User: What is the target?

Advisor: The protein component of ribonuclease P, an enzyme that trims precursor tRNA, from the Patescibacteria group.

User: Here are the target and a 63-residue minibinder.
Target: MLPRKNRVSKKDFPPPHKQGLRVFLQLFSVVVYKNDTCPRVAVVVSKKTAKTAIMRNRIRRRVYSATSSFYTNFAFSATIVFYPKKEVSTVLFSVLKTEIETAFKKAKLL
Starting binder: PINFEDYDAYALETRKGDKITKEYAVAKDGDKYYFRYDDGDNSLFAEISKSTYEKLVELLLNF

Folding the sequences together gives this model.
């Protein structure tokens, strides 16, 4: 579970009028918005992606858990919004984490 | 035209709520490279050179 300071508040999501860099991976797309505070992560899971709230929360928890170890190594602070595909609920955790790392390197966060 | 979710791609987006109001995107598909721009009023899609793609990626990464 992310600390409260690393979560995107619902009021600020998505950041108004900011440009975001979207990067596309097999398991998800992710949008990176630079900020001047601290790393913040949101995970958007639609009903099209997962029909039940239980499954949507499973996807969210897997993404949050796979992301948290990277925060201290970011080159800049950003609000990061993931749009996962349904396969995130079942893939090996190591595969998910590797895809997340690849996305962060493509966006120059790492 | 091209679904950028299927390519090695970068997009720079401006949003209002859950709607994208402006987008610049570049994509690579093998040896071919593409550019897309859309702001709701105007759109452009073009095949571009590798060198133009690389310059655009650098610009997008400086968002």
């Amino acid at each position: 579970m992310l600390p409260r300071k690393n979560r995107v508040s619902k009021k600020d999501f998505p950041p108004p009028h900011k440009q975001g860099l979207r990067v596309f991976l097999q398991l998800f797309s992710v949008v990176v918005y630079k900020n001047d505070t601290c790393p913040r992560v949101a995970v958007v899971v639609s009903k099209k992606t997962a029909k039940t709230a239980i499954m949507r929360n499973r996807i969210r928890r897997r993404v949050y858990s796979a992301t948290s170890s990277f925060y201290t190594n970011f080159a800049f602070s950003a609000t990061i919004v993931f749009y996962p595909k349904k396969e995130v609920s079942t893939v090996l955790f190591s595969v998910l984490k590797t895809e997340i790392e690849t996305a962060f390197k493509k966006a120059k966060l790492l | 035209p091209i679904n950028f979710e299927d390519y090695d791609a970068y997009a720079l987006e401006t949003r209002k709520g859950d709607k994208i109001t402006k987008e610049y995107a570049v994509a690579k598909d093998g040896d071919k490279y593409y550019f897309r721009y859309d702001d709701g009023d105007n759109s452009l899609f073009a095949e571009i050179s590798k060198s133009t793609y690389e310059k655009l990626v650098e610009l997008l990464l400086n968002f």
Where is the site?

Advisor: It centres on the target strand from Gly20 to Phe24, with neighbouring strands, the preceding loop, and the helix end at Lys106 and Ala107. The binder's first strand pairs with target Gly20 and Arg22. All structures here are computed, and whether a swap strengthens, weakens or maintains binding is likewise calculated, not measured.

User: Call the best design so far the template. Is the Arg15Ser, Gly17Trp, Leu60Ile design predicted to bind more strongly?

Advisor: No, far more weakly. Binder Arg15 sits near the like-charged target Arg22, while Gly17 and Leu60 only graze the target. The new design has no reliable placement, so no single swap can be blamed.

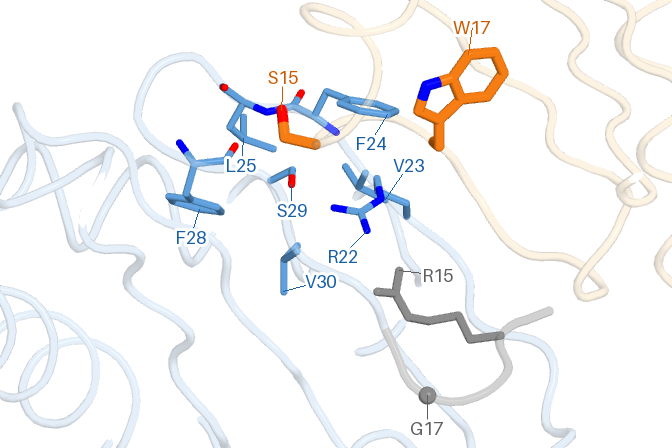
Arg15Ser and Gly17Trp overlaid on the template's pose near target Arg22 and Phe24, with old side chains gray, new ones orange and target residues blue. These views use one predicted model apiece and draw its polar contacts as dashes; the description keeps to bonds found in a majority of the models.

User: How does Tyr10Asp look for binding?

Advisor: Poor; predicted binding falls sharply. The tyrosine rests against target Leu21 and Lys106, and with aspartate the complex becomes uncertain. A short, charged side chain probably cannot replace the ring's nonpolar surface.

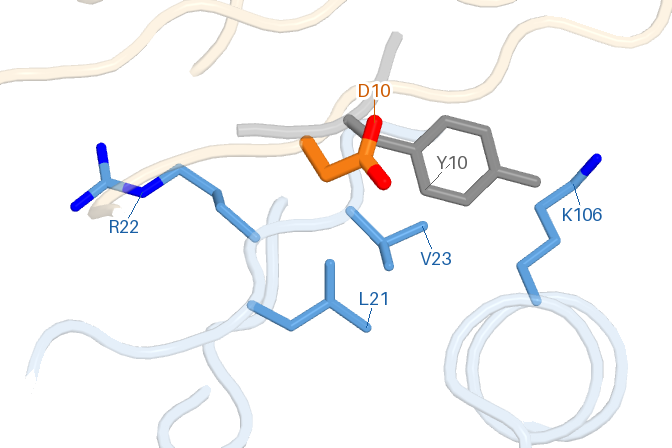
Tyr10Asp with target Leu21, Val23 and Lys106.

User: Evaluate Leu12Phe, Arg15Met and Gly17Arg: better, worse or equivalent?

Advisor: A far worse predicted binder. Leu12, on the binder's pairing strand, leans on target Gln19. No dependable arrangement emerges, even with the positive charge at binder position 15 removed.

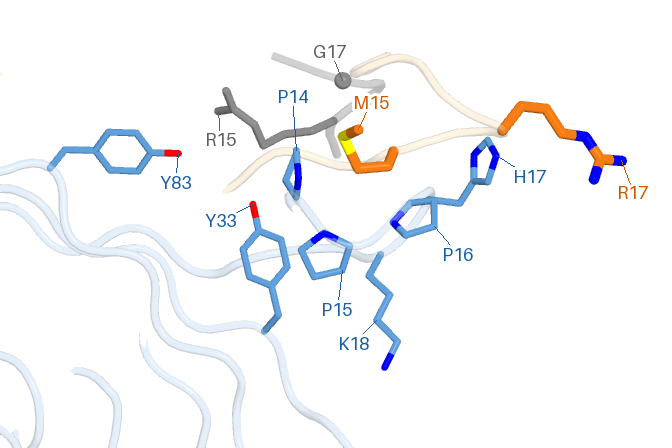
Arg15Met and Gly17Arg overlaid on the template's pose near target Pro14, His17 and Tyr33.

User: Is Ala9Lys with Leu12Ile and Gly17Leu stronger?

Advisor: No, it is predicted to be much weaker. The template's Ala9 touches target Phe24, but the new contacts cannot be trusted. Binder Gly17 is replaced again; its loop may need glycine's flexibility, though other swaps confound that inference.

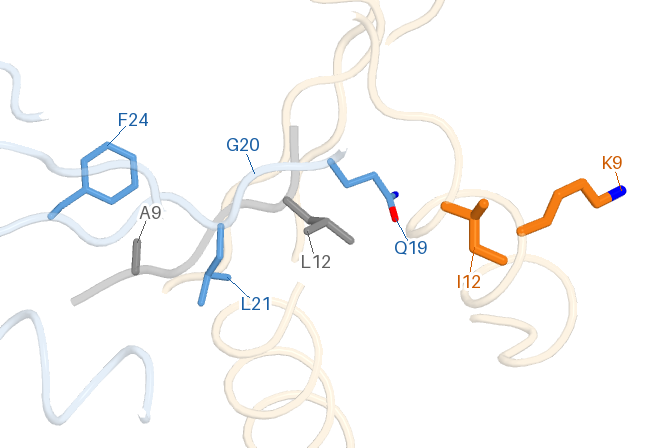
Ala9Lys and Leu12Ile overlaid on the template's pose near target Gln19, Leu21 and Phe24.

User: How does Leu61Lys look?

Advisor: Unremarkable, with predicted binding about unchanged, so the template stays. On the binder's helix, leucine contacts target Ala107 and Lys108, whereas lysine contacts Lys106 and Lys108. Binder Glu58 gains a salt bridge to target Lys108, and binder Tyr10 shifts from target Leu21 to Val23. Gains and losses may cancel.

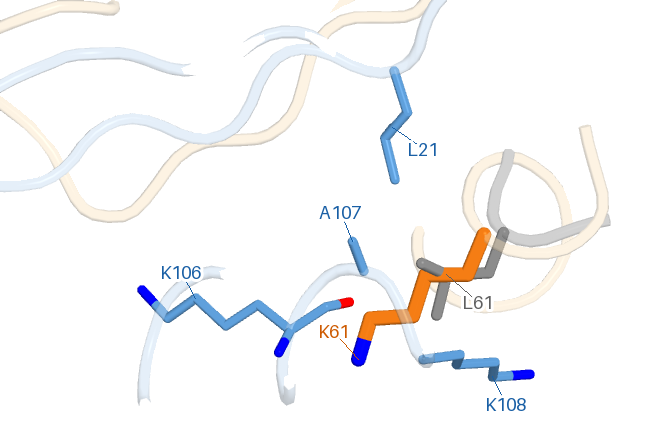
Leu61Lys with target Lys106, Ala107 and Lys108.

User: Evaluate Tyr10Trp, Glu13Asp and Leu61Ile.

Advisor: Far worse in the prediction, with no credible docking. Binder Glu13 makes a backbone hydrogen bond to target Gly20 and a salt bridge to Arg22. Aspartate keeps the charge but has less reach; the larger ring at binder position 10 could equally be responsible.

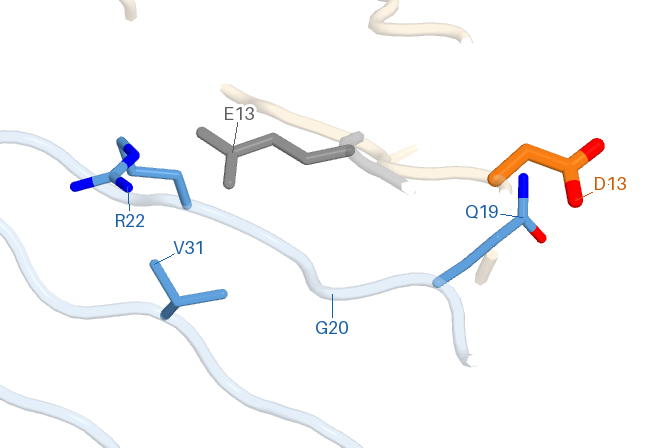
Glu13Asp overlaid on the template's pose near target Gly20, Arg22 and Val31.

User: Is Arg15Phe with Lys22Thr and Thr52Lys a stronger binder?

Advisor: No, a much weaker one is expected, and its position is unresolved. Binder Lys22 and Thr52 make no lasting target contact in the template. That directs suspicion to Arg15Phe, though effects on the binder's fold remain possible.

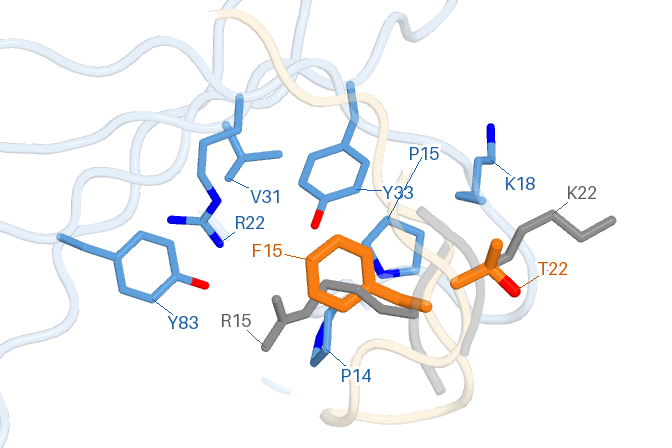
Arg15Phe and Lys22Thr with target Lys18, Arg22 and Tyr33.

User: How do Thr14Tyr, Arg15Val and Lys28Glu look?

Advisor: Poor; modelled binding declines. Binder Tyr14 lies against target Gln19, which threonine only brushes, and Val15 makes a backbone hydrogen bond with target Lys18. Binder position 28 stays off the interface. These contacts don't explain the loss.

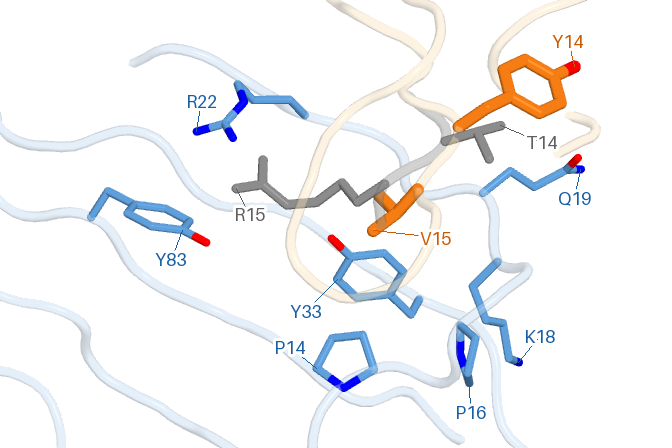
Arg15Val and Thr14Tyr with target Lys18, Gln19 and Arg22.

User: Evaluate Glu5Tyr, Asp8Gln and Thr14Glu.

Advisor: A far worse predicted binder. Binder Tyr5 keeps the contact with target Phe24, and Glu14 adds a hydrogen bond to target Gln19. However, binder Asp8's salt bridge to target Lys106 dwindles to a glancing touch with glutamine, and binder Glu13 stops packing against target Arg22. The lost charge pair is a plausible cause.

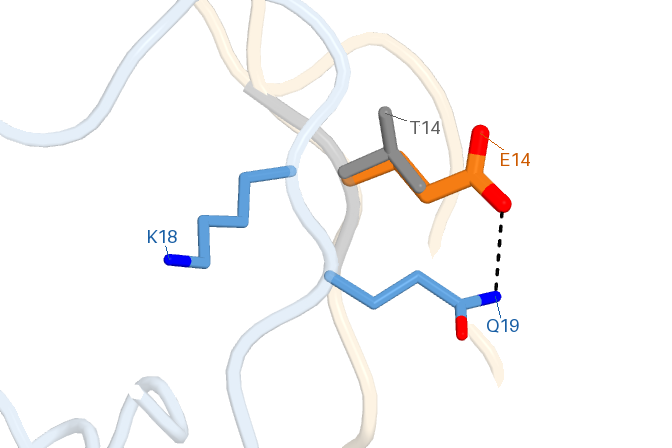
Thr14Glu with target Lys18 and Gln19.

User: Is Leu12Gln with Arg15Lys and Leu60Ala stronger?

Advisor: No, far weaker by prediction, with no settled binding mode. Lysine preserves the charge at binder position 15, but both leucine swaps remove nonpolar surface, beside target Gln19 and Leu21. That could cost packing or folding stability.

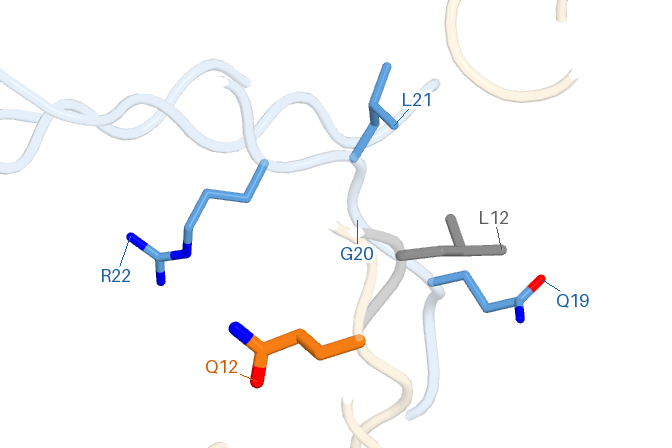
Leu12Gln overlaid on the template's pose near target Gln19 and Leu21.

User: How does Phe63Tyr look?

Advisor: Promising: predicted binding improves, and this becomes the template. The binder's terminal phenylalanine nestles against target Leu21, Val32, Lys34 and Phe76. Tyrosine gives up the Val32 and Phe76 packing, but reaches Gln19 and hydrogen-bonds to Val32's backbone, keeping its bond to Lys34. The added hydroxyl probably helps by anchoring the ring to a polar partner.

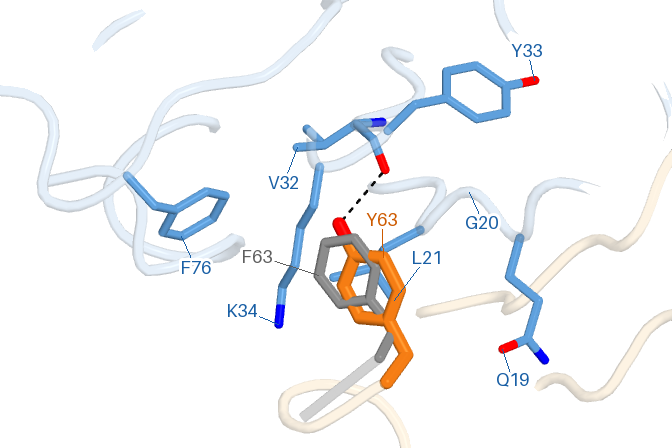
Phe63Tyr with target Leu21, Val32, Lys34 and Phe76.

User: Evaluate Ala9Ile, Gly17Phe and Tyr63Phe.

Advisor: Far worse computed binding, and no trustworthy complex. This removes the hydroxyl just gained, adds bulk beside target Phe24 and replaces the binder's loop glycine. The starting design docks with Phe63, so the other swaps probably contribute.

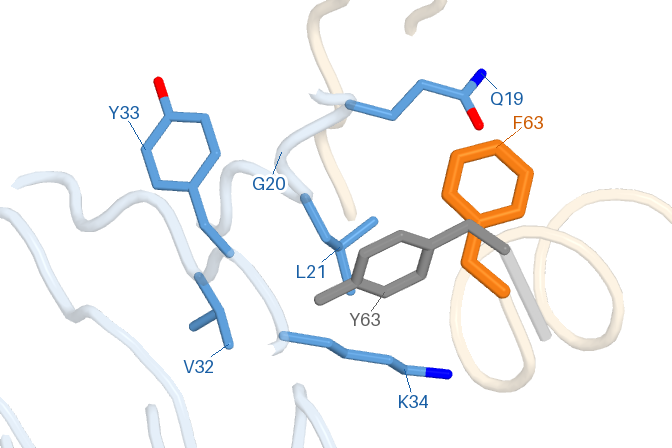
Tyr63Phe overlaid on the template's pose near target Leu21, Val32 and Lys34.

User: Is Ala9Gly with Ala11Met and Arg36Lys stronger?

Advisor: Yes, it is predicted to be stronger, and all three swaps enter the template. Binder Gly9 gives up alanine's contact with target Phe24. Met11 keeps both the backbone pairing with target Arg22 and the Phe24 contact, where its longer chain may fit better. Binder Lys36 stays off the interface. Binder Tyr10 gains a hydrogen bond to target Lys106's backbone, and Glu13's packing moves from target Arg22 to Val31. The credit cannot be divided.

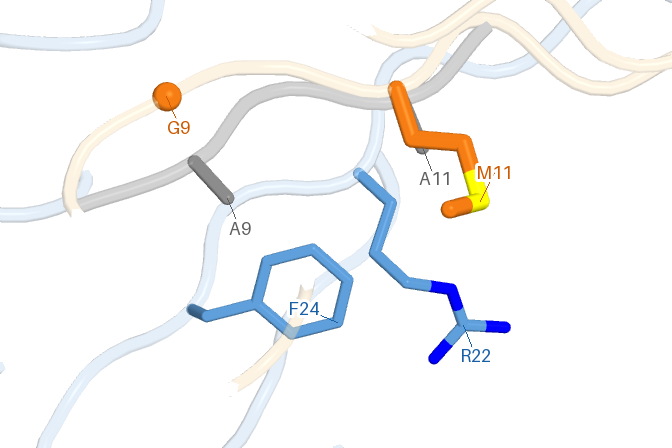
Ala11Met and Ala9Gly with target Arg22 and Phe24.

User: How do Phe4Glu, Glu13Asp and Asp18Ser look?

Advisor: Poor; expected binding drops steeply, and the placement is unreliable. Binder Phe4 only skims target Phe24, and Asp18 has no persistent partner. Both designs carrying Glu13Asp fare badly, suggesting that glutamate's reach toward target Arg22 matters, although neither isolates it.

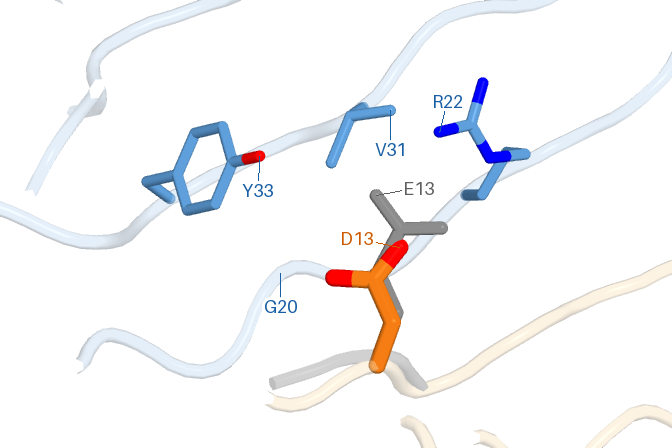
Glu13Asp with target Gly20, Arg22 and Val31.

User: Evaluate Asp8Asn.

Advisor: A far worse predicted binder. The salt bridge to target Lys106 becomes a neutral hydrogen bond, and binder Tyr10 loses its hold on target Leu21 and the Lys106 backbone. Asparagine is nearly aspartate's size, so charge seems to matter, which also fits the Asp8Gln design.

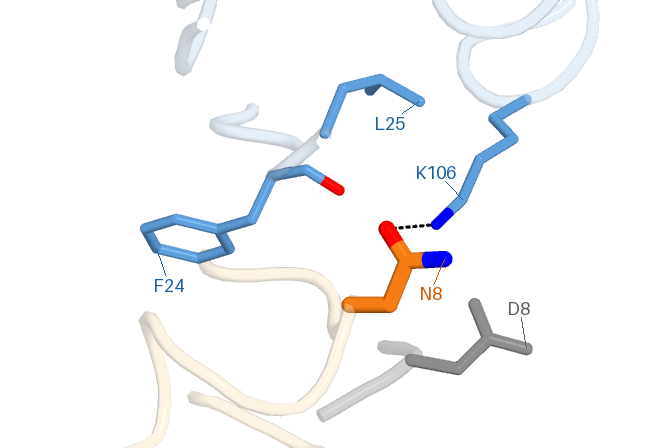
Asp8Asn with target Phe24, Leu25 and Lys106.

User: Is Thr14Gly with Asp18Tyr and Leu60Trp stronger?

Advisor: No, it is modelled as far weaker, without a convincing complex. The original residues touch the target lightly or not at all, so contacts explain little. Glycine might loosen the pairing strand, or tryptophan might crowd target Leu21.

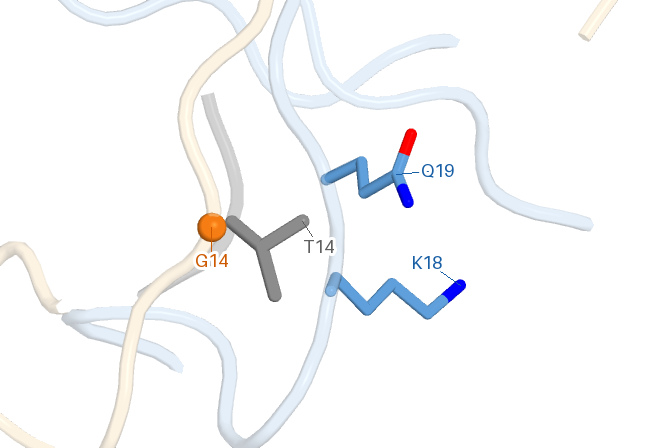
Thr14Gly with target Lys18 and Gln19.

User: How do Lys16Tyr, Glu23Tyr and Leu60Phe look?

Advisor: Promising: predicted binding improves, and all three are kept. Binder position 16 trades target His17 for Pro16, and aromatic rings often stack well on proline. Binder Phe60 sits against target Leu21, which leucine only grazes, while Tyr23 makes no stable contact. Binder Met11 and Glu13 also gain packing against target Arg22. Fuller nonpolar contact may explain the gain, but no swap is isolated.

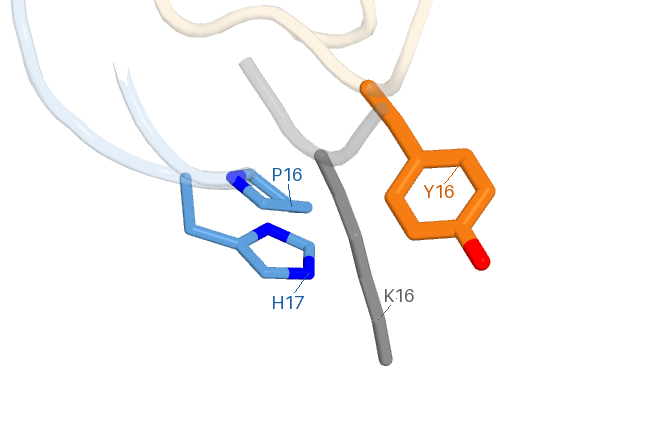
Lys16Tyr with target Pro16 and His17.

User: Which design is best overall?

Advisor: That one, with a confidently modelled interface and far better predicted binding than the start. It carries Ala9Gly, Ala11Met, Lys16Tyr, Glu23Tyr, Arg36Lys, Leu60Phe and Phe63Tyr.
Final binder: PINFEDYDGYMLETRYGDKITKYYAVAKDGDKYYFKYDDGDNSLFAEISKSTYEKLVELFLNY

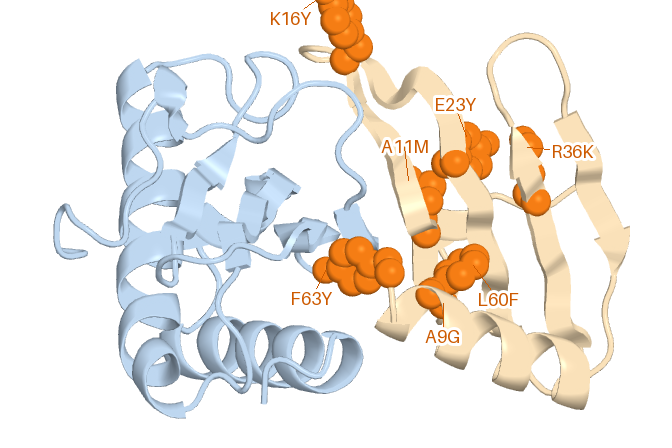
The final complex, target pale blue and binder pale orange, with side chains that differ from the start as orange spheres.

User: What does this target want from a binder?

Advisor: The predictions favor a strand pairing with target His17, Gly20 and Arg22 through binder positions 15, 13 and 11. Single swaps support three binder side chains: negatively charged Asp8 for target Lys106, aromatic Tyr10 against target Leu21 and Lys106, and Tyr63 bonding to target Val32's backbone.

Grouped swaps more tentatively favor binder Glu13 for target Arg22, Met11 by target Phe24, Tyr16 by target Pro16 and Phe60 by target Leu21. Binder position 61 accepts leucine or lysine.

The predictions argue against neutralizing binder Asp8 or putting aspartate at position 10. Shortening Glu13 or replacing Leu12, Arg15 or Gly17 also looks risky, though those swaps always come with others.